Nanobody designs against an HMA domain-containing protein from Massilia

The binder covers an exposed strand of this Massilia HMA domain-containing protein, the helix beside it and a little of the neighbouring sheet. The surface combines backbone hydrogen-bonding groups, hydrophobic side chains and several arginines. All structures here, and every gain, loss or lack of change in binding, are computed estimates rather than measurements.

Target sequence: MEHSLQLNAVLDQSSVDKMLGVLRTMPGIRTVEIAAGSSRVELRYDDDLTSPQEIDTTISRSGFPLLRRPARSGGCCGSCGGV

Starting nanobody: QVQLQESGGGLVQAGGSLRLSCAASERIDSFNAMGWFRQGPGKEREFAAAITREEDRTYYADSVKGRFTISRDNDKNTVYLQMNSLKPDDTAVYYCAAADFMYLVGSTVYFDDAYWGQGTQVTVSS

Here is the predicted structure of the unmutated complex.
């Protein structure tokens, strides 16, 4: 199965090394395509062992915030009641 | 436990062609990737070519791109490296490898916890 990570920032070489260290410890990760100067990481994984959601969660918790559509800033945060 | 055996190396003149074979003791479609790495005189072992189980995706080092072709035959349980337009700089021991985890940094492929063959010598004379 294929999964793409779109990162919030461009990777430098030390970040590439850190991300590989995290991904090689995850069960089910098979192929990782990564480069310094890129903000994308292409992955192939075994869907019996992991999932896109688990991959995203692990990478985000390891200090690599994924690019998201900005939460609608004026949504319910802050001014509309704090939920 | 996994045995990989290379064959097809030898002496060839520059501009010539050679085909290497790597036979595996287990099914080659049980690995995520197989590939060829080489070590020239006085150099570190470097990536040459790789092929993945999924969709037969192929990867090549920039120094061999367009001259080398990796292929796989699951029925014969063998991976091949067709080497064309050989140069003296291609002189090296060529190692077959198999792995479940592969990563690509730039144009260079790395295998993690790979099984390795014993190597076959390729010598390209001018």
């Amino acid at each position: 199965m294929e999964h793409s990570l779109q990162l919030n920032a461009v990777l430098d070489q030390s970040s590439v090394d850190k991300m590989l260290g995290v991904l090689r410890t995850m069960p089910g990760i098979r192929t990782v395509e990564i480069a310094a100067g890129s903000s994308r990481v292409e992955l192939r994984y075994d869907d019996d062992l992991t999932s896109p959601q688990e991959i995203d969660t692990t990478i985000s918790r390891s200090g690599f915030p994924l690019l998201r559509r900005p939460a609608r800033s004026g949504g319910c945060c802050g001014s509309c009641g704090g939920v | 436990q996994v045995q990989l055996q290379e064959s097809g190396g030898g002496l060839v003149q520059a501009g010539g062609s050679l085909r290497l074979s790597c036979a595996a003791s287990e099914r080659i479609d049980s690995f995520n990737a197989m590939g060829w790495f080489r070590q020239g005189p006085g150099k570190e072992r470097e990536f040459a070519a790789a092929i993945t189980r999924e969709e037969d995706r192929t990867y090549y080092a920039d120094s061999v791109k367009g001259r080398f072709t990796i292929s796989r035959d699951n029925d014969k349980n063998t991976v091949y490296l067709q080497m064309n337009s050989l140069k003296p700089d291609d002189t090296a021991v060529y190692y077959c490898a198999a792995a479940d985890f592969m990563y690509l940094v730039g144009s260079t492929v790395y295998f993690d916890d790979a099984y390795w063959g014993q190597g076959t010598q390729v010598t390209v004379s001018s």

Residues are numbered sequentially along each chain, without an antibody numbering scheme. At the start, the binder's CDR3 runs along the target's Arg30 to Ile34, pairing backbone to backbone, and reaches Val16, Leu20 and Arg24 on the target helix. CDR1 meets the target's Arg30 and Thr31, and CDR2 its Arg44. Every swap is in the binder and is made on the template, meaning the best design so far.

Design 1. Asparagine 32 to glutamine, in CDR1. Asn32 rests against the target's Arg30 and hydrogen-bonds to that residue's backbone and to Thr31. The substitution is predicted to reduce affinity for the target. The complex cannot be modelled with confidence, so the new contacts are unknown. Glutamine keeps the amide but holds it one carbon further out, which may suit this template's hydrogen bonds less well.

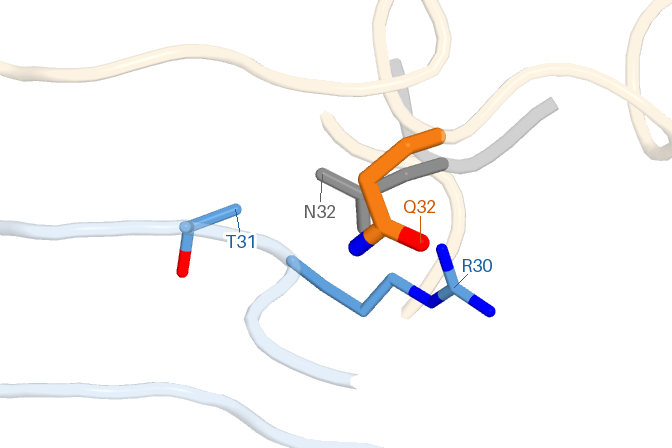
Asparagine 32 to glutamine beside the target's Arg30 and Thr31, with the old side chain gray, the new one orange and target residues blue. Only one of the repeated predictions is pictured each time, with dashes for its possible hydrogen bonds; a bond that most other predictions lack is treated as absent in the text.

Design 2. Glutamate 54 to tyrosine in CDR2, and glycine 106 to asparagine in CDR3. Glu54 forms a salt bridge with the target's Arg44, and Gly106 pairs with the backbone of its Ile34. There is reason to expect that these swaps make binding neither stronger nor weaker, and the template stays. Tyr54 only grazes the target's Arg30 and Arg44. Asn106 keeps the backbone pairing and adds hydrogen bonds to the target's Gln13 and Ala36 backbone, possibly offsetting the lost salt bridge.

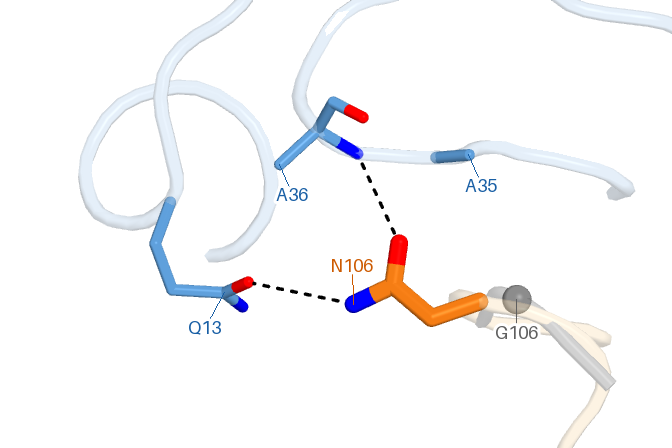
Glycine 106 to asparagine, with the target's Gln13, Ala35 and Ala36.

Design 3. Asparagine 32 to arginine, and leucine 104 to tyrosine in CDR3. Asn32 bonds to the target's Arg30 and Thr31, while Leu104 pairs with the backbone of its Val32 and Ile34 and lies against Glu33. Compared with the template, predicted binding is far weaker. No reliable arrangement of the complex emerges. A long, positive side chain beside the target's Arg30 could be unfavorable, but the two swaps are not separated.

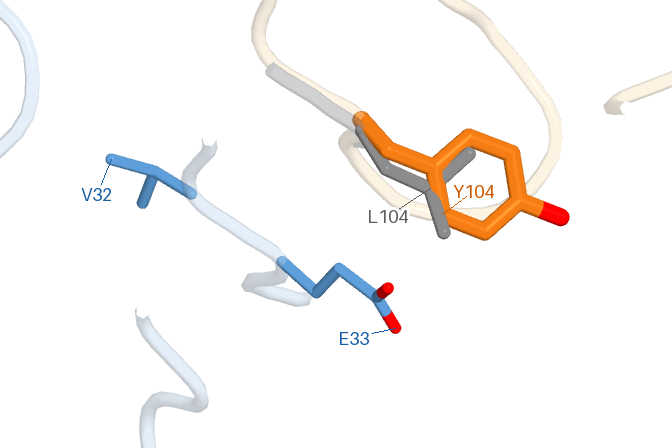
Leucine 104 to tyrosine, with the target's Val32 and Glu33.

Design 4. Asparagine 32 to leucine. The swap again replaces the amide that bonds to the target's Arg30 backbone and Thr31. This substitution lowers the computed affinity, and the binder's placement is uncertain. Leucine is close to asparagine in shape but its side chain cannot hydrogen-bond, which suggests that filling the space is not enough.

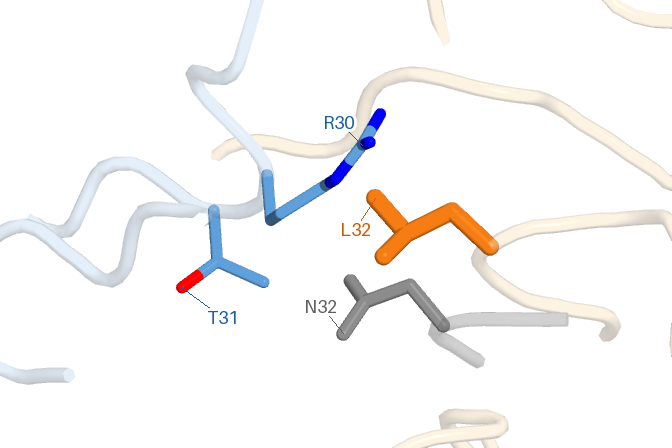
Asparagine 32 to leucine, with the target's Arg30 and Thr31.

Design 5. Arginine 57 to aspartate in CDR2, and methionine 102 to glycine in CDR3. Arg57 lies against the target's Arg44 despite their like charges, and Met102 pairs with the backbone of its Arg30 and Val32. These swaps can be expected to make binding much weaker. The model settles on no dependable complex. Aspartate looks a natural partner for Arg44, but any benefit could be hidden if flexible glycine loosens the paired segment of CDR3.

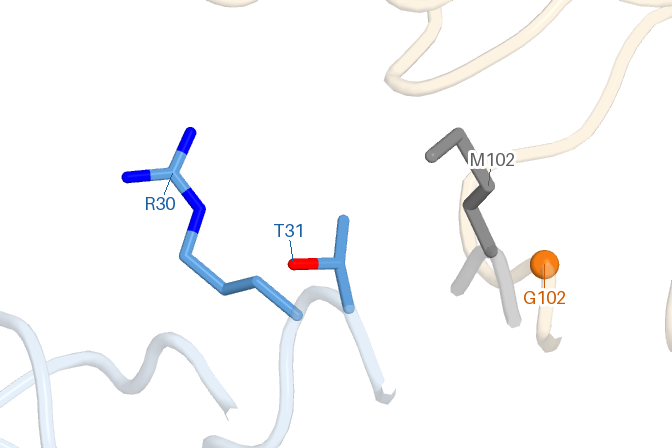
Methionine 102 to glycine, with the target's Arg30 and Thr31.

Design 6. Aspartate 112 to glutamate, in CDR3. Asp112 forms a salt bridge with Arg24 on the target helix. Set against the template, modelled binding is about equivalent, so the swap is not kept. Glu112 makes the same bridge, and the flexible arginine can probably accommodate either length of acid.

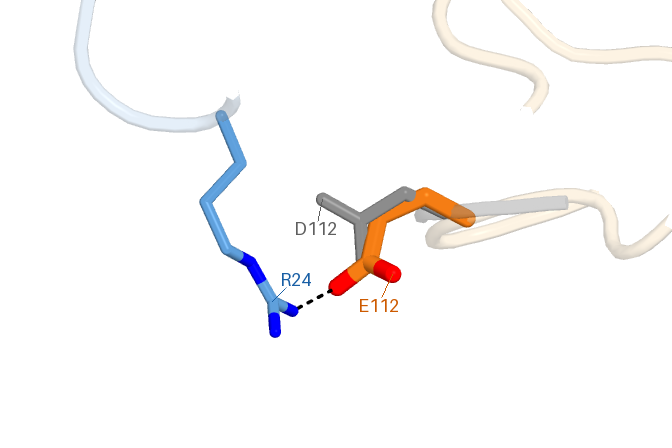
Aspartate 112 to glutamate, with the target's Arg24.

Design 7. Asparagine 32 to aspartate. Here the amide that bonds to the target's Arg30 and Thr31 becomes a carboxylate of nearly the same size. The substitution is predicted to reduce affinity sharply, and no trustworthy bound structure results. Although the target's Arg30 is positive, the original bond is to its backbone. If that bond needs a hydrogen donor, aspartate cannot supply one.

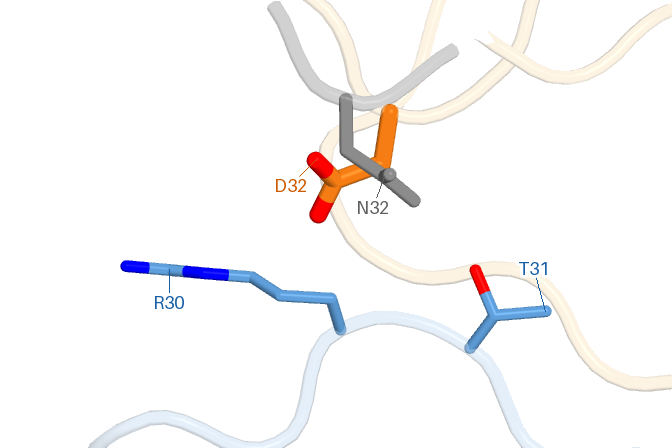
Asparagine 32 to aspartate, with the target's Arg30 and Thr31.

Design 8. Aspartate 112 to proline. Asp112 is the salt-bridge partner of the target's Arg24. There is reason to expect that this swap makes binding stronger, and the design becomes the template. Pro112 sits against Arg24 while the binder's neighbouring Asp113 takes over the bridge, and Met102 gains contact with the target's Thr31. Proline may steady the loop in a shape that still offers Arg24 an acid.

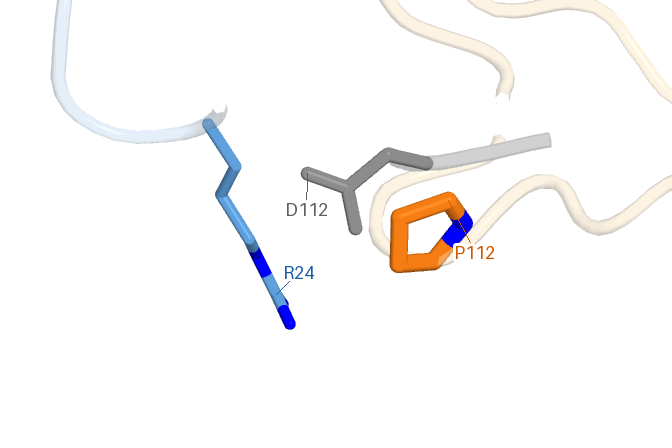
Aspartate 112 to proline, with the target's Arg24.

Design 9. Methionine 102 to glycine, valine 105 to serine and aspartate 113 to glutamate, all in CDR3. Met102 pairs with the target strand and touches Thr31, Val105 brushes the target's Val16 and Ile34, and Asp113 bridges to its Arg24. Relative to the template, computed binding is far weaker. The complex is too uncertain for its contacts to be read. Gly102 is shared with design 5, which makes it a suspect, though neither design isolates it.

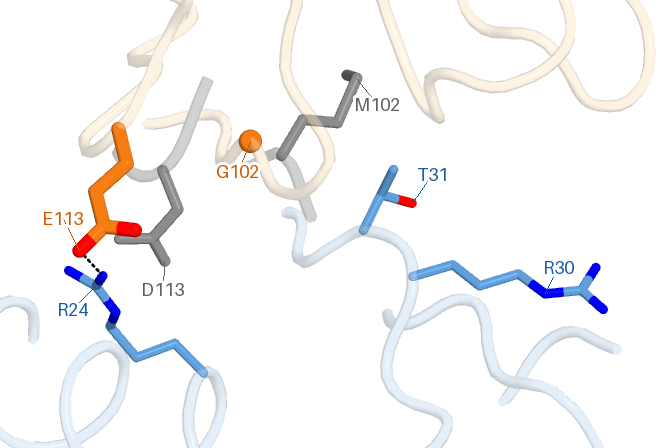
Methionine 102 to glycine and aspartate 113 to glutamate, with the target's Arg24, Arg30 and Thr31.

Design 10. Alanine 99 to serine, in CDR3. Ala99 has no consistent contact with the target. The substitution reduces predicted affinity. Ser99 makes no steady contact either, but the binder's Met102 loses its touch on the target's Thr31. The effect is presumably indirect, perhaps a hydroxyl disturbing the base of the loop.

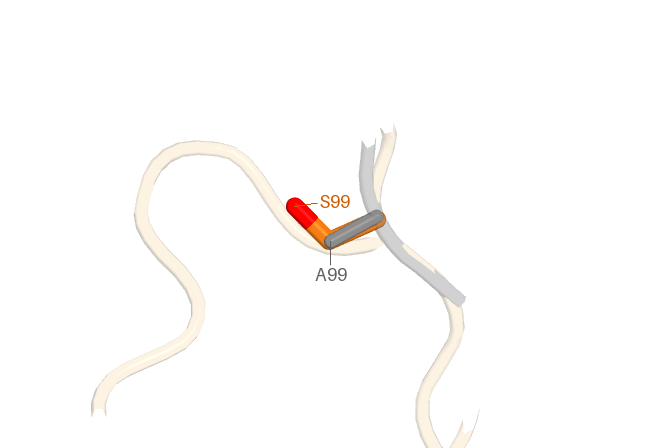
Alanine 99 to serine, with no target residue near enough to be drawn.

Design 11. Phenylalanine 101 to leucine and leucine 104 to isoleucine, both in CDR3. Phe101 lies against the target's Arg24, Ile29 and Val32, while Leu104 pairs with the target strand and touches Glu33. The pair is expected to make binding stronger, and both swaps join Pro112 in the template. Leu101 contacts the target's Arg24, Ile29 and Arg30, and Ile104 keeps the pairing and Glu33 contact while also reaching Thr31. The binder's Tyr103 now hydrogen-bonds to the target's Leu20 backbone, and the Pro112 backbone to its Arg24. Smaller leucine may let the loop settle closer, and beta-branched isoleucine favors a strand conformation, but neither can be credited alone.

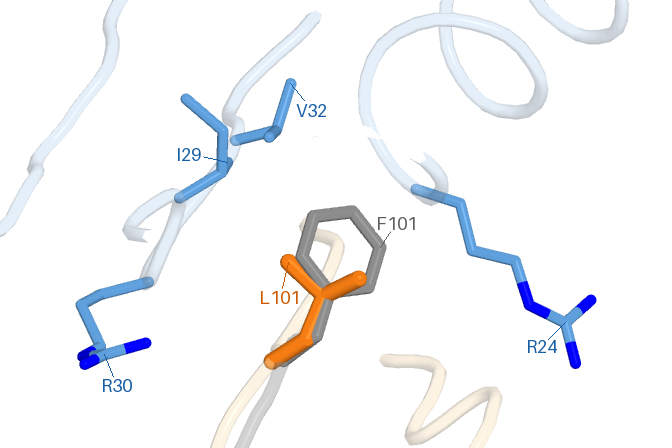
Phenylalanine 101 to leucine, with the target's Arg24, Ile29, Arg30 and Val32.

Design 12. Threonine 52 to isoleucine, in CDR2. Thr52 makes no steady contact with the target. Against the template, predicted binding is about equivalent, and the swap is set aside. Ile52 just reaches the target's Thr31 and Arg44, while the binder's Met102 loses contact with Thr31. These marginal changes may cancel.

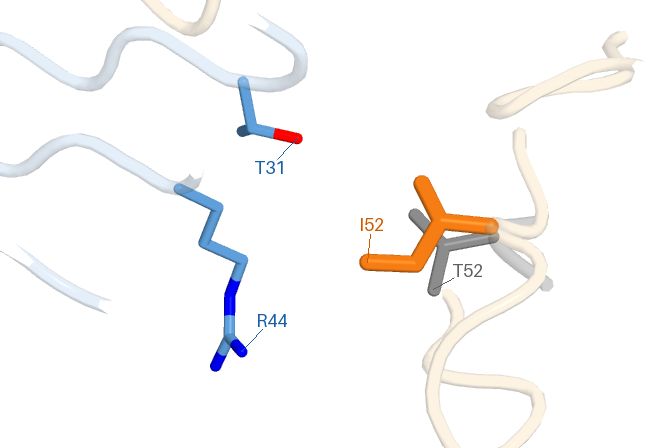
Threonine 52 to isoleucine, with the target's Thr31 and Arg44.

Design 13. Aspartate 113 to alanine. Asp113 carries the salt bridge to the target's Arg24 in this template. The substitution greatly reduces modelled affinity, and the binder can no longer be placed with confidence. With proline at 112, neither position now offers Arg24 a negative charge, which is the likely cause.

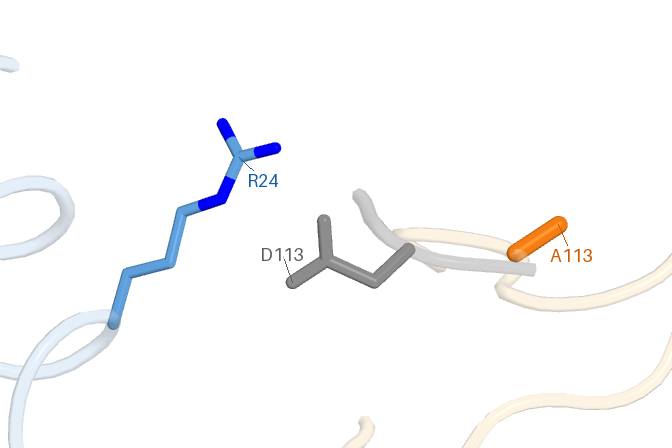
Aspartate 113 to alanine, laid onto the template's pose, with the target's Arg24.

Design 14. Asparagine 32 to glutamine, isoleucine 104 to tyrosine and glycine 106 to lysine. Asn32 bonds to the target's Arg30 and Thr31. Ile104 and Gly106 pair with the target strand, and Ile104 also touches Thr31 and Glu33. There is reason to expect that the three swaps leave binding about unchanged, so none is kept. Gln32 still rests on Arg30 but lacks the hydrogen bonds, and Tyr104 keeps the backbone pairing and Glu33 contact. Lys106 stays paired, bonds to the target's Gln13 and touches its Ala36, while the binder's Tyr59 gains a bond to Glu33. These additions, or the different template, may explain why glutamine is tolerated here and not in design 1.

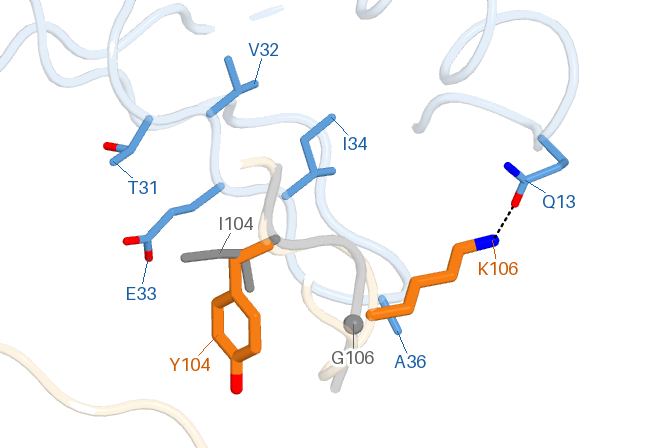
Isoleucine 104 to tyrosine and glycine 106 to lysine, with the target's Gln13, Thr31 through Ile34, and Ala36.

Design 15. Leucine 101 to phenylalanine and isoleucine 104 to arginine. Leu101 touches the target's Arg24, Ile29 and Arg30, while Ile104 pairs with the target strand and touches Thr31 and Glu33. Compared with the template, binding is predicted to be weaker. Phe101 adds contact with the target's Val32, Arg104 stays paired and forms a salt bridge with its Glu33, and the binder's Tyr59 also bonds to Glu33. However, the hydrogen bonds from the binder's Tyr103 and Pro112 to the target helix disappear. They arrived with design 11, so a close fit to the helix may matter more than an added charge pair.

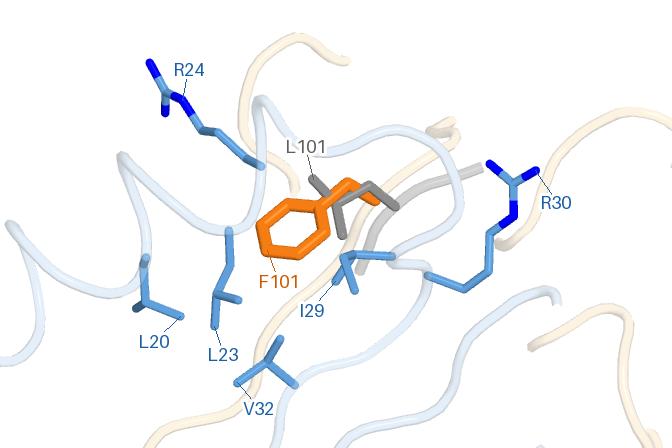
Leucine 101 to phenylalanine, with the target's Leu20, Leu23, Arg24, Ile29, Arg30 and Val32.

Design 16. Methionine 102 to phenylalanine. Met102 pairs with the backbone of the target's Arg30 and Val32 and lies against Thr31. The substitution is computed to cut affinity steeply, leaving no credible model of the complex. A rigid ring may not fit where flexible methionine does. Taken with the glycine designs, this suggests that the side chain has to support the backbone pairing without crowding it.

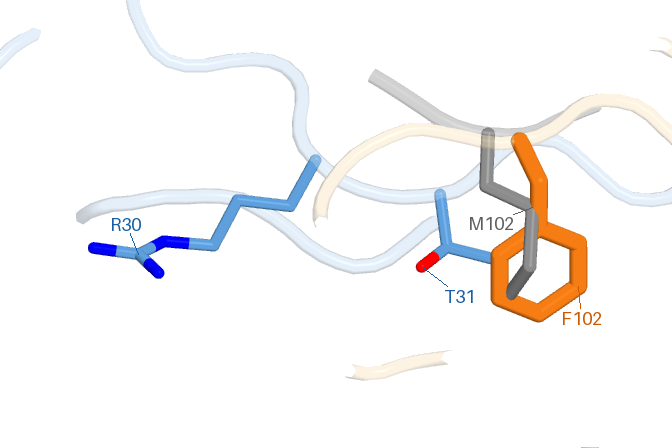
Methionine 102 to phenylalanine, with the target's Arg30 and Thr31.

Design 17. Threonine 52 to isoleucine, threonine 108 to glycine in CDR3, and proline 112 to aspartate. Neither threonine touches the target consistently, while Pro112 lies against its Arg24 and bonds to it through the backbone. These swaps are expected to make binding stronger, and all three enter the template. Asp112 regains its salt bridge to Arg24, Ile52 skims the target's Thr31 and Arg44, and Gly108 has no steady contact. The binder's Glu54 gains a hydrogen bond to the target's Met1 backbone. In exchange, the binder's Asn32 and Met102 lose their links to Thr31, and Tyr103 its bond to Leu20. Ile52 alone is neutral in design 12 and proline outranks aspartate in design 8, so the contacts do not fully explain the gain. Glycine may let the loop adjust, but it is never tested alone.

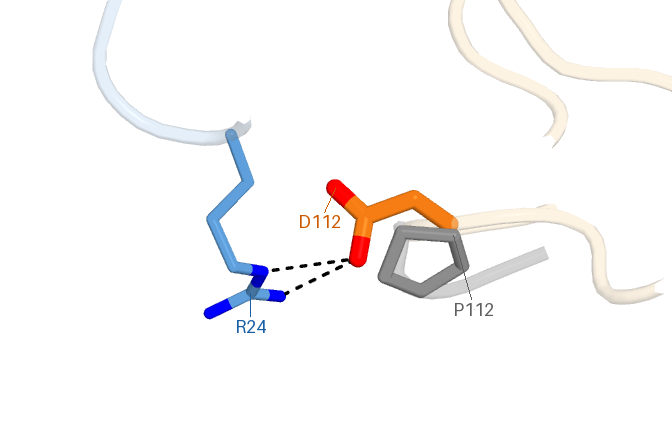
Proline 112 to aspartate, with the target's Arg24.

Design 17 is the best overall, with a confidently modelled interface and predicted binding far stronger than at the start. It differs from the starting nanobody by Ile52, Leu101, Ile104 and Gly108, position 112 having returned to aspartate.

Final nanobody: QVQLQESGGGLVQAGGSLRLSCAASERIDSFNAMGWFRQGPGKEREFAAAIIREEDRTYYADSVKGRFTISRDNDKNTVYLQMNSLKPDDTAVYYCAAADLMYIVGSGVYFDDAYWGQGTQVTVSS

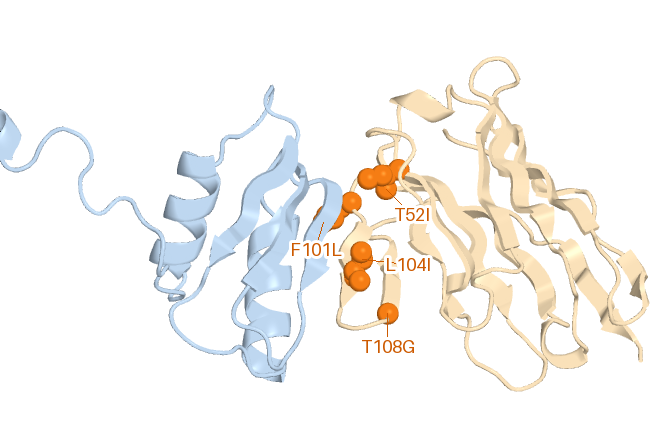
The whole final complex, with the target pale blue, the binder pale orange and side chains that differ from the start as orange spheres.

The predictions favor a binder whose CDR3 pairs with the target's exposed strand, with Met102, Ile104 and Gly106 bonding to the backbone of the target's Arg30, Val32 and Ile34. Beside that pairing they favor hydrophobic cover, with the binder's Leu101 against the target's Arg24, Ile29 and Arg30, and Tyr103 against its Leu20 and Val32. Leucine at 101 and isoleucine at 104 are supported as a pair. The target's Arg24 appears to want an acid, supplied by aspartate or glutamate at binder position 112, or by Asp113 when 112 is proline. Asparagine is the safest choice at binder position 32, where its amide bonds to the target's Arg30 backbone. Glu54 gives the target's Arg44 a charged partner, though it is not shown to be essential, and position 106 has room for polar side chains that reach the target's Gln13.

The predictions argue against leaving the target's Arg24 without an acid, and against phenylalanine at binder position 102, aspartate or leucine at 32 and serine at 99. Glycine at 102 and arginine at 32 or 104 also warrant caution, although each appears only alongside other swaps.